# Minibinder design against a Verrucomicrobiae DUF6036 protein

The starting design, a 91-residue minibinder, lay with its second strand paired to a strand of the target, a DUF6036 domain-containing protein from Verrucomicrobiae. All structures and binding outcomes here were computed, not measured.

Target: MNQDFKELLQLFEEHEVEYMIVGGYAVIRYTQPRYTKDLDLWIRPTAGNAARVRKAFQKFGIPLIEVTEEDFASPGLQFMIGVSPNAIDFLTTIQGVNFDEAWERRLTSETSAGKLNYLSIDDLITSKRAIGRLQDLADVEEILRIHPDAEPK

Starting design: GSLYVIVLQKEVNGKKVKFVFPLSDLLESDVDRVLETAGLPKNVRKKVKKGVKEREDDIEGPEPVSFDIEEADEDNPDDVYKLKVTVQRLN

Computed backbone of the complex, before any changes:
Amino acid sequence: MNQDFKELLQLFEEHEVEYMIVGGYAVIRYTQPRYTKDLDLWIRPTAGNAARVRKAFQKFGIPLIEVTEEDFASPGLQFMIGVSPNAIDFLTTIQGVNFDEAWERRLTSETSAGKLNYLSIDDLITSKRAIGRLQDLADVEEILRIHPDAEPK
Amino acid sequence: GSLYVIVLQKEVNGKKVKFVFPLSDLLESDVDRVLETAGLPKNVRKKVKKGVKEREDDIEGPEPVSFDIEEADEDNPDDVYKLKVTVQRLN
Repeated sequence: MNQDFKELLQLFEEHEVEYMIVGGYAVIRYTQPRYTKDLDLWIRPTAGNAARVRKAFQKFGIPLIEVTEEDFASPGLQFMIGVSPNAIDFLTTIQGVNFDEAWERRLTSETSAGKLNYLSIDDLITSKRAIGRLQDLADVEEILRIHPDAEPK
Repeated sequence: GSLYVIVLQKEVNGKKVKFVFPLSDLLESDVDRVLETAGLPKNVRKKVKKGVKEREDDIEGPEPVSFDIEEADEDNPDDVYKLKVTVQRLN
């Protein structure tokens, strides 16, 4: 995980931002390490959390151009910083899962970057099956190969 | 850092999504990459890129440049993409 990703995640922890790591870095958490990917962060879409995101972005130095607190308080935002494979992608919606329910099931991990929040293995499988692309289904197969008991109901 | 931002407001089948893409340049391949990330079909991406290219002189000015596109996916004609594209030069 690159240094910009670690710095942002530390700021999110410091500002009590409610987020979960999803996508490729969530897959890496449950499987063997592979090439680094863009960081995908699922943000709780509430007014209070959006205010915390704004404060973290100001400290990190992210330009708030054409992105408002209201955007982060509402479903349907996708906001990307940088270019693949070193981009950070912020989402307020992912397919197949509700944030409030997924939050209660989240995996928390203590790392050198602080306490990180990950989408649970069950919710990750559910979301990738809902997306249904070949790459997403391949990720599900790799997760289940390593964790054969991880089958969401 | 970034020298441009593209704001894409996308509506397909009643679903609205807003994308905000900071970019260091407006090269066709870099614009195409963010449009593909937004899930736009190839024919829709071509129309957006044409719109950006046609307005490249205005985009270098101080004001944001906006245009609208309405285009069906050529491979899935029931999916009509309604887009508002805003491009702003930073600084």

Binder Lys18 and Val20 made backbone hydrogen bonds to target Gly76, Gln78 and Met80, and Lys18 formed a salt bridge with target Asp71. Binder Phe19, Phe21 and Pro22 covered target residues 78 to 80. On the flanks, binder Val5 and Leu90 touched target Ile65, Val7 met target Glu66, and Arg33 rested against target Val83 and Ser84.

## The ends of the pairing strand

In round 1, Val17Glu + Ser24Leu was predicted to enhance affinity greatly over the starting design. Glu17 only grazed target Gly76, as valine had, but Leu24 gave a previously idle position a hydrophobic contact with target Val83. The pose shifted, bringing Lys18 against target Leu77 and Phe21 against target Gln78. Leucine seemed the likelier contributor, though it was not tested alone. The pair became the current lead.

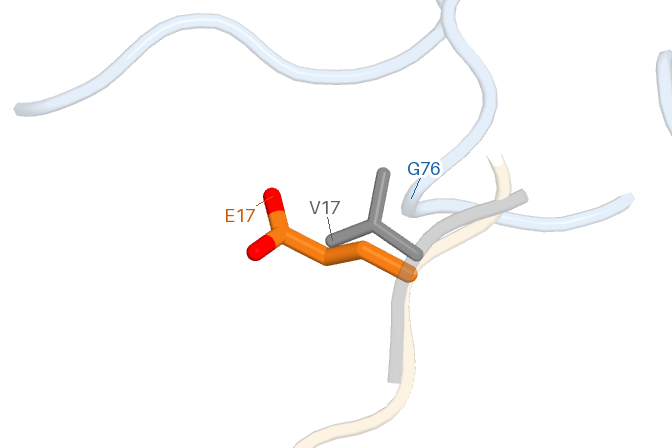
Val17Glu near target Gly76, with the old side chain gray, the new one orange and target residues blue. Each close-up shows one of several predicted models, with close polar atoms joined by dashes; the text counts only contacts that most of the models share.

In round 2, the Asp25Gly variant gained predicted affinity and was carried forward. Neither residue made steady contact with the target, so the contacts left the gain unexplained.

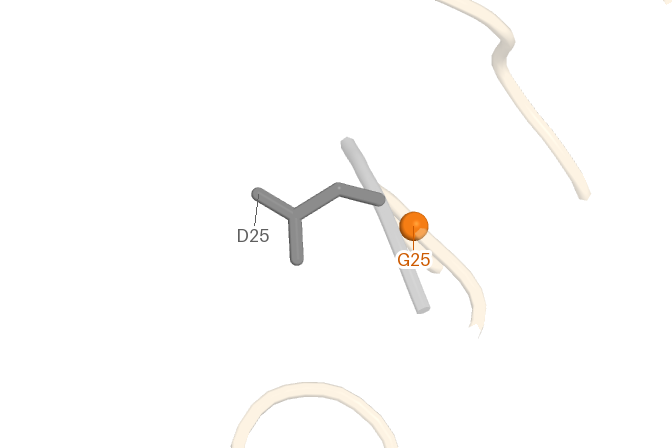
Asp25Gly, with no target residue close enough to be drawn.

In round 3, the modelled affinity of Glu17Lys + Lys18Tyr was far lower than the current lead's. Lys17 moved onto target Gln78 and formed a salt bridge with target Asp89. Tyr18 lost the bridge to target Asp71 and took over Val20's backbone bonds to target Gln78 and Met80. The strand had apparently slipped two residues into a less favorable register.

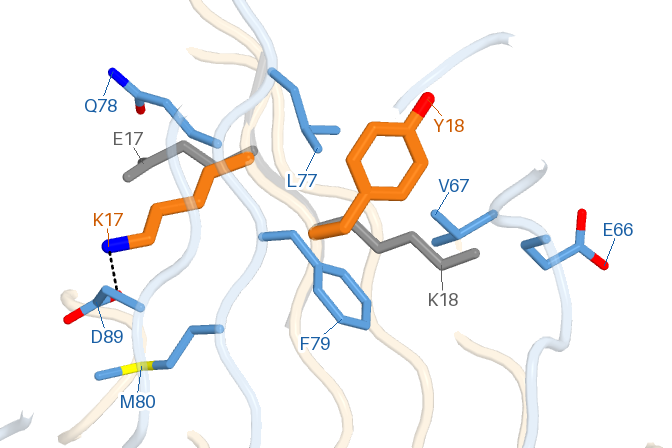
Glu17Lys + Lys18Tyr with target Leu77, Gln78, Met80 and Asp89, the old binder laid onto the new pose.

## The middle of the pairing strand

In round 4, Val20Thr + Pro22Leu was computed to be strongly affinity-lowering, and no reliable pose emerged. Val20 had packed on target Phe79 and Pro22 on target Met80. A hydroxyl may have suited the aromatic neighbor poorly, but either mutation could have been responsible.

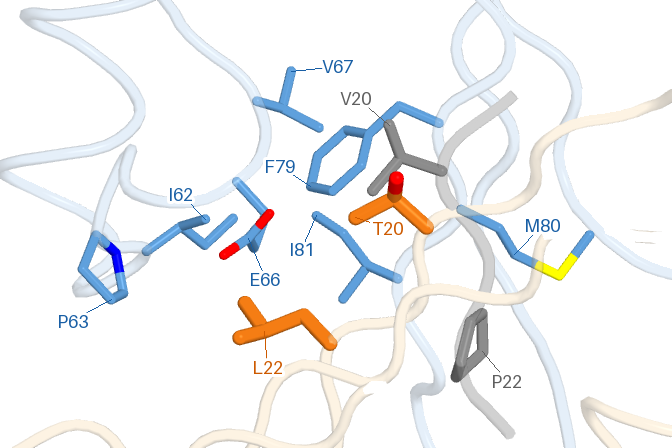
Val20Thr + Pro22Leu near target Val67, Phe79, Met80 and Ile81.

In round 5, Lys18Leu + Pro22Leu was predicted to reduce affinity sharply. The binder could not be placed with confidence. Leucine lacked the charged tip with which Lys18 had reached target Asp71 and the backbone of target Glu66, a plausible cost that could not be separated from the proline replacement.

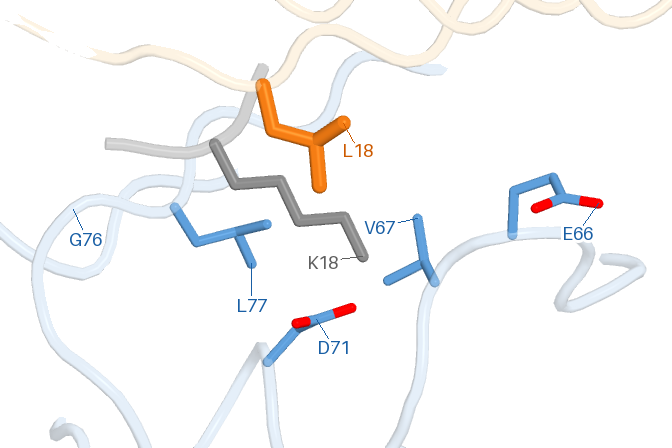
Lys18Leu near target Glu66, Asp71 and Leu77.

In round 6, the Pro22Ile variant lost much of the current lead's predicted affinity. Proline had rested on target Met80, whereas isoleucine gave no dependable pose. This one substitution was enough to unsettle the model in this background.

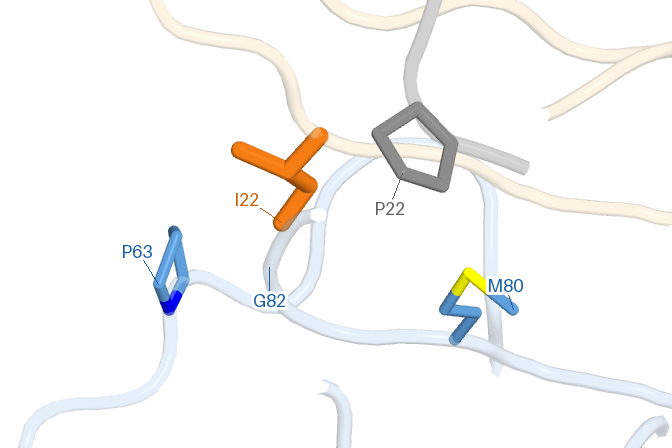
Pro22Ile near target Pro63, Met80 and Gly82.

## The flanks and neighboring strand contacts

In round 7, the expected affinity of Val7Ile + Leu90Trp was far below the current lead's, with the pose left uncertain. Val7 had touched target Glu66, and Leu90 target Ile65. Both replacements were larger, so crowding against this loop was one possible cause.

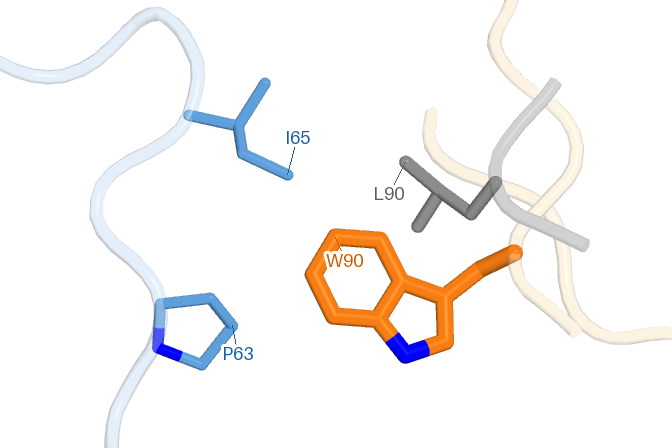
Leu90Trp near target Pro63 and Ile65.

In round 8, Phe21His + Leu90Met was modelled as strongly affinity-lowering. His21 kept phenylalanine's contact with target Met80 but not with Gln78, and Met90 no longer held target Ile65. Reduced nonpolar packing at one or both sites probably contributed.

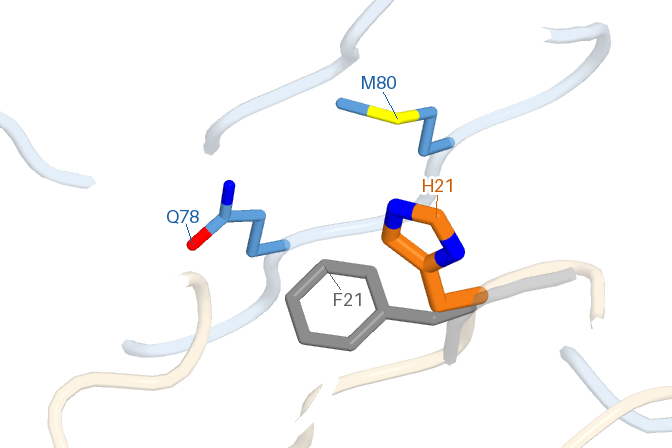
Phe21His beside target Gln78 and Met80.

In round 9, Glu17Tyr + Lys18Leu was predicted to weaken binding severely, and no trustworthy pose was found. Glu17 had hardly met the target, while Lys18 had bridged to target Asp71. The result again pointed toward the lysine without isolating it.

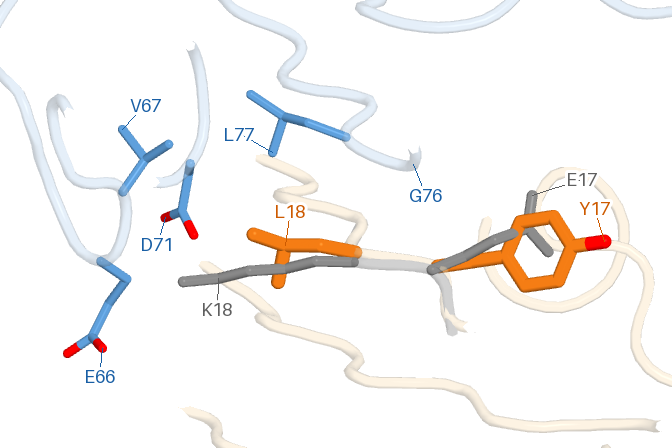
Glu17Tyr + Lys18Leu near target Asp71, Gly76 and Leu77, the variant laid onto the earlier design's pose.

In round 10, the Asp57Lys + Thr86Arg variant gained predicted affinity and became the current lead. Position 57 stayed clear of the target. Arg86, unlike the short threonine, reached target Glu66 for packing and a salt bridge, and Val20 also came against that glutamate. Charge pairing was the visible explanation, although Lys57 may have helped indirectly.

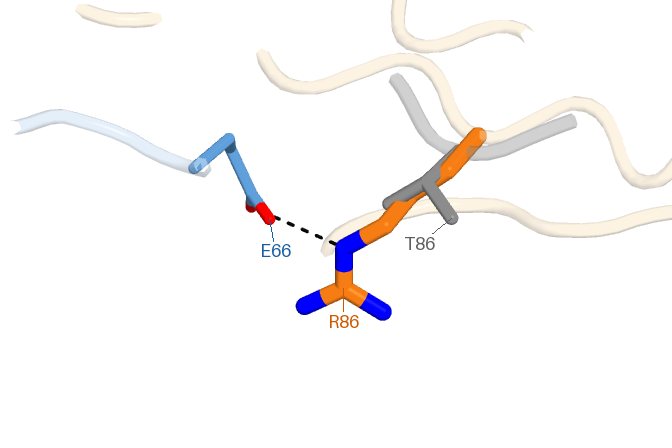
Thr86Arg beside target Glu66.

## The strand and the adjacent helix

In round 11, Pro22Ile on the updated lead had far lower modelled affinity. Ile22 exchanged proline's packing on target Met80 for target Phe79 and Ile81, and made backbone bonds to target Met80 and Gly82. Val5 gained packing on target Glu66 while Arg86 lost it. These contacts did not readily explain so large a drop.

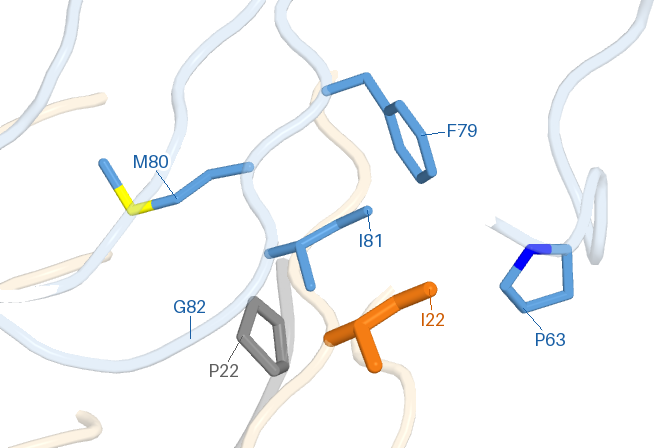
Pro22Ile with target Phe79, Met80, Ile81 and Gly82.

In round 12, Phe19Thr was computed to be strongly affinity-lowering. Phenylalanine had lain against target Gln78, which threonine scarcely reached, and Arg86 lost its packing on target Glu66. This single mutation suggested that position 19 benefited from a large side chain.

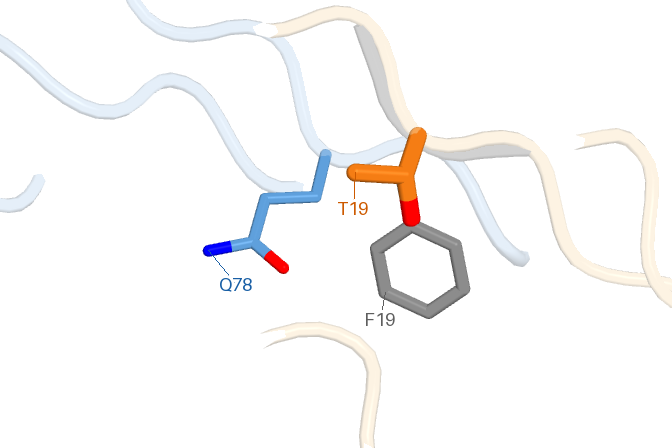
Phe19Thr beside target Gln78.

In round 13, Pro22Ile + Glu36Asp was predicted to reduce affinity. Ile22 again packed on target Phe79 and Ile81, but its backbone bonded only to target Met80. Asp36 brushed target Arg133, where glutamate had made no steady contact. New packing by Val5 and Arg33 apparently did not offset the loss of Phe21's contact with target Gln78 and Arg86's packing on target Glu66.

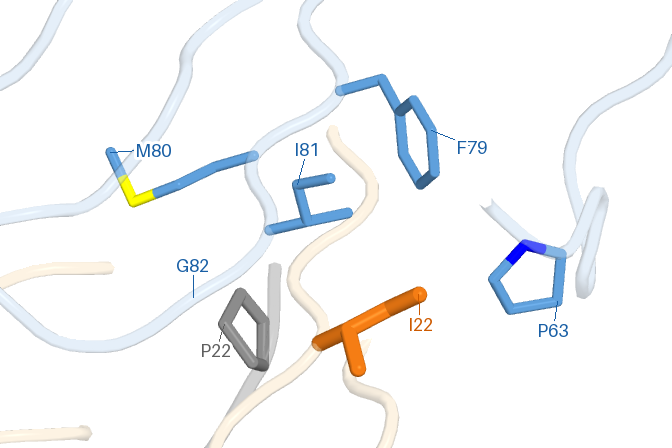
Pro22Ile near target Phe79, Met80 and Ile81.

In round 14, the Pro22Ile + Asp30Ile + Thr37Asp variant gained predicted affinity and became the current lead. Ile22 packed on target Ile65, Phe79 and Ile81. With the backbone NH that proline lacks, it also extended the strand pairing, bonding to target Met80 and Gly82. Leu23 joined the interface, and Arg86 lost its packing on target Glu66 but kept the salt bridge.

Position 30 remained out of contact. Asp37 hydrogen-bonded to target Gln78, which threonine had only skimmed, despite the like charge of target Asp89 nearby. Since Pro22Ile alone had been unfavorable, the gain seemed to depend on one or both helix mutations.

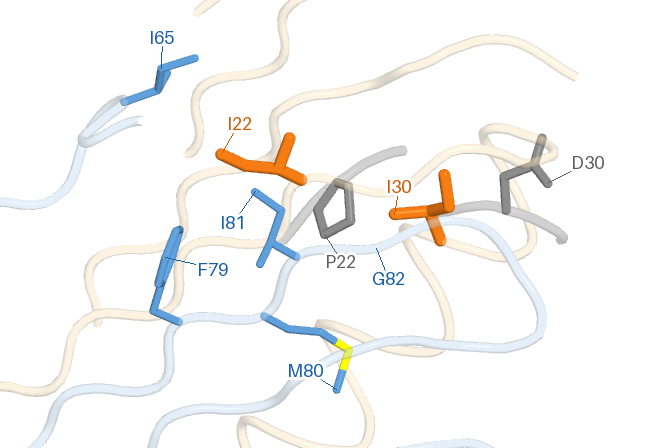
Pro22Ile + Asp30Ile, shown with target Ile65, Phe79, Met80, Ile81 and Gly82.

In round 15, the expected affinity of Phe19Leu + Arg33Gly was lower than the current lead's. Leu19 still packed on target Gln78, but glycine gave up Arg33's salt bridge with target Asp38 and its packing on target Met80. Binder Glu36 also lost a bridge to target Arg133, and Asp37 its packing on target Gln78. The helix appeared to have loosened, though Leu19 may have shared the cost.

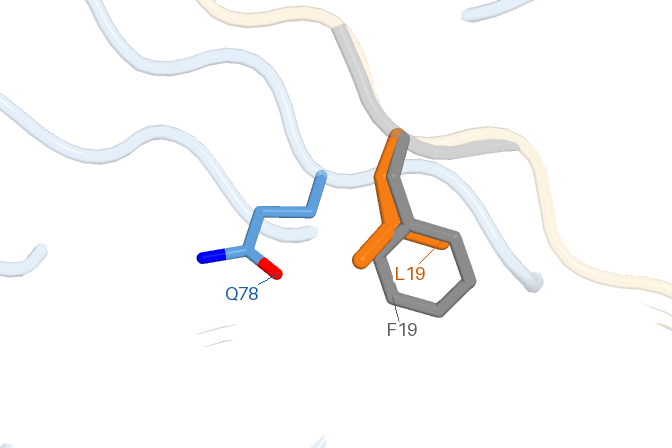
Phe19Leu beside target Gln78.

In round 16, Lys18His + Phe21Lys was modelled as strongly affinity-lowering. His18 kept the backbone pairing but lost lysine's links to target Asp71 and Glu66. Lys21 touched target Met80 but not Gln78, and Asp37's hydrogen bond to that glutamine disappeared. Backbone pairing evidently could not make up for the missing side-chain contacts.

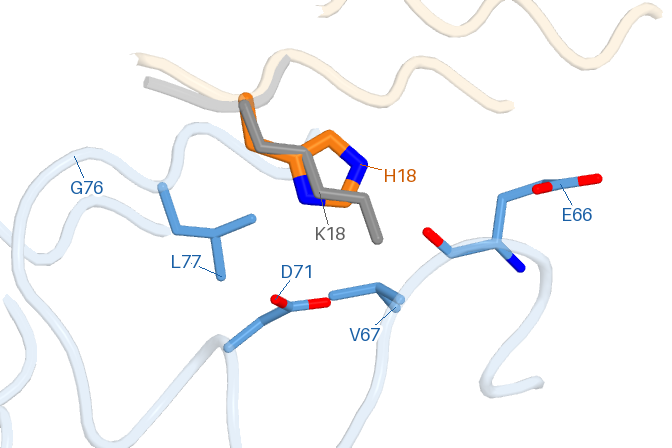
Lys18His near target Glu66, Asp71 and Leu77.

In round 17, Val20Lys + Arg86Tyr was predicted to reduce affinity greatly, leaving no credible pose. The pair put a charge where valine had packed on target Phe79 and removed Arg86's charge pairing with target Glu66. Either could have been costly.

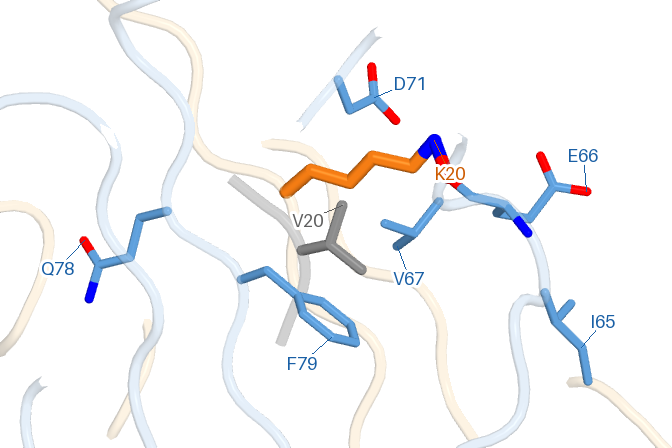
Val20Lys near target Glu66, Val67 and Phe79.

## The resulting interface

The best design came from round 14, with a confidently modelled interface and far higher predicted affinity than the start. It carried Val17Glu, Pro22Ile, Ser24Leu, Asp25Gly, Asp30Ile, Thr37Asp, Asp57Lys and Thr86Arg.

Final design: GSLYVIVLQKEVNGKKEKFVFILLGLLESIVDRVLEDAGLPKNVRKKVKKGVKEREKDIEGPEPVSFDIEEADEDNPDDVYKLKVRVQRLN

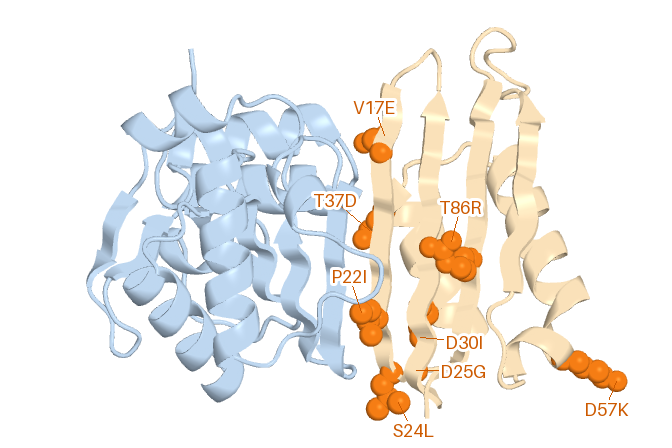
The final complex, with the target pale blue, the binder pale orange and side chains that differ from the start as orange spheres.

## What the target wants from a binder

The predictions favored a binder strand, residues 18 to 24, paired with target residues 76 to 82. Its preferred side chains were lysine at 18 for target Asp71, valine at 20 against target Phe79, phenylalanines at 19 and 21 over target Gln78 and Met80, and leucine at 24 on target Val83. Isoleucine at 22 was favored only together with Ile30 and Asp37.

Around that strand, the favored design had modest aliphatic residues facing target Ile65 and Glu66, plus three salt bridges: Arg86 to target Glu66, Arg33 to target Asp38, and Glu36 to target Arg133.

The predictions disfavored shrinking Phe19 to threonine and changing Pro22 alone to isoleucine. Variants that replaced Lys18, put polar residues at 20 or 21, replaced Leu90 or removed either arginine also fared worse, though that evidence came from paired mutations.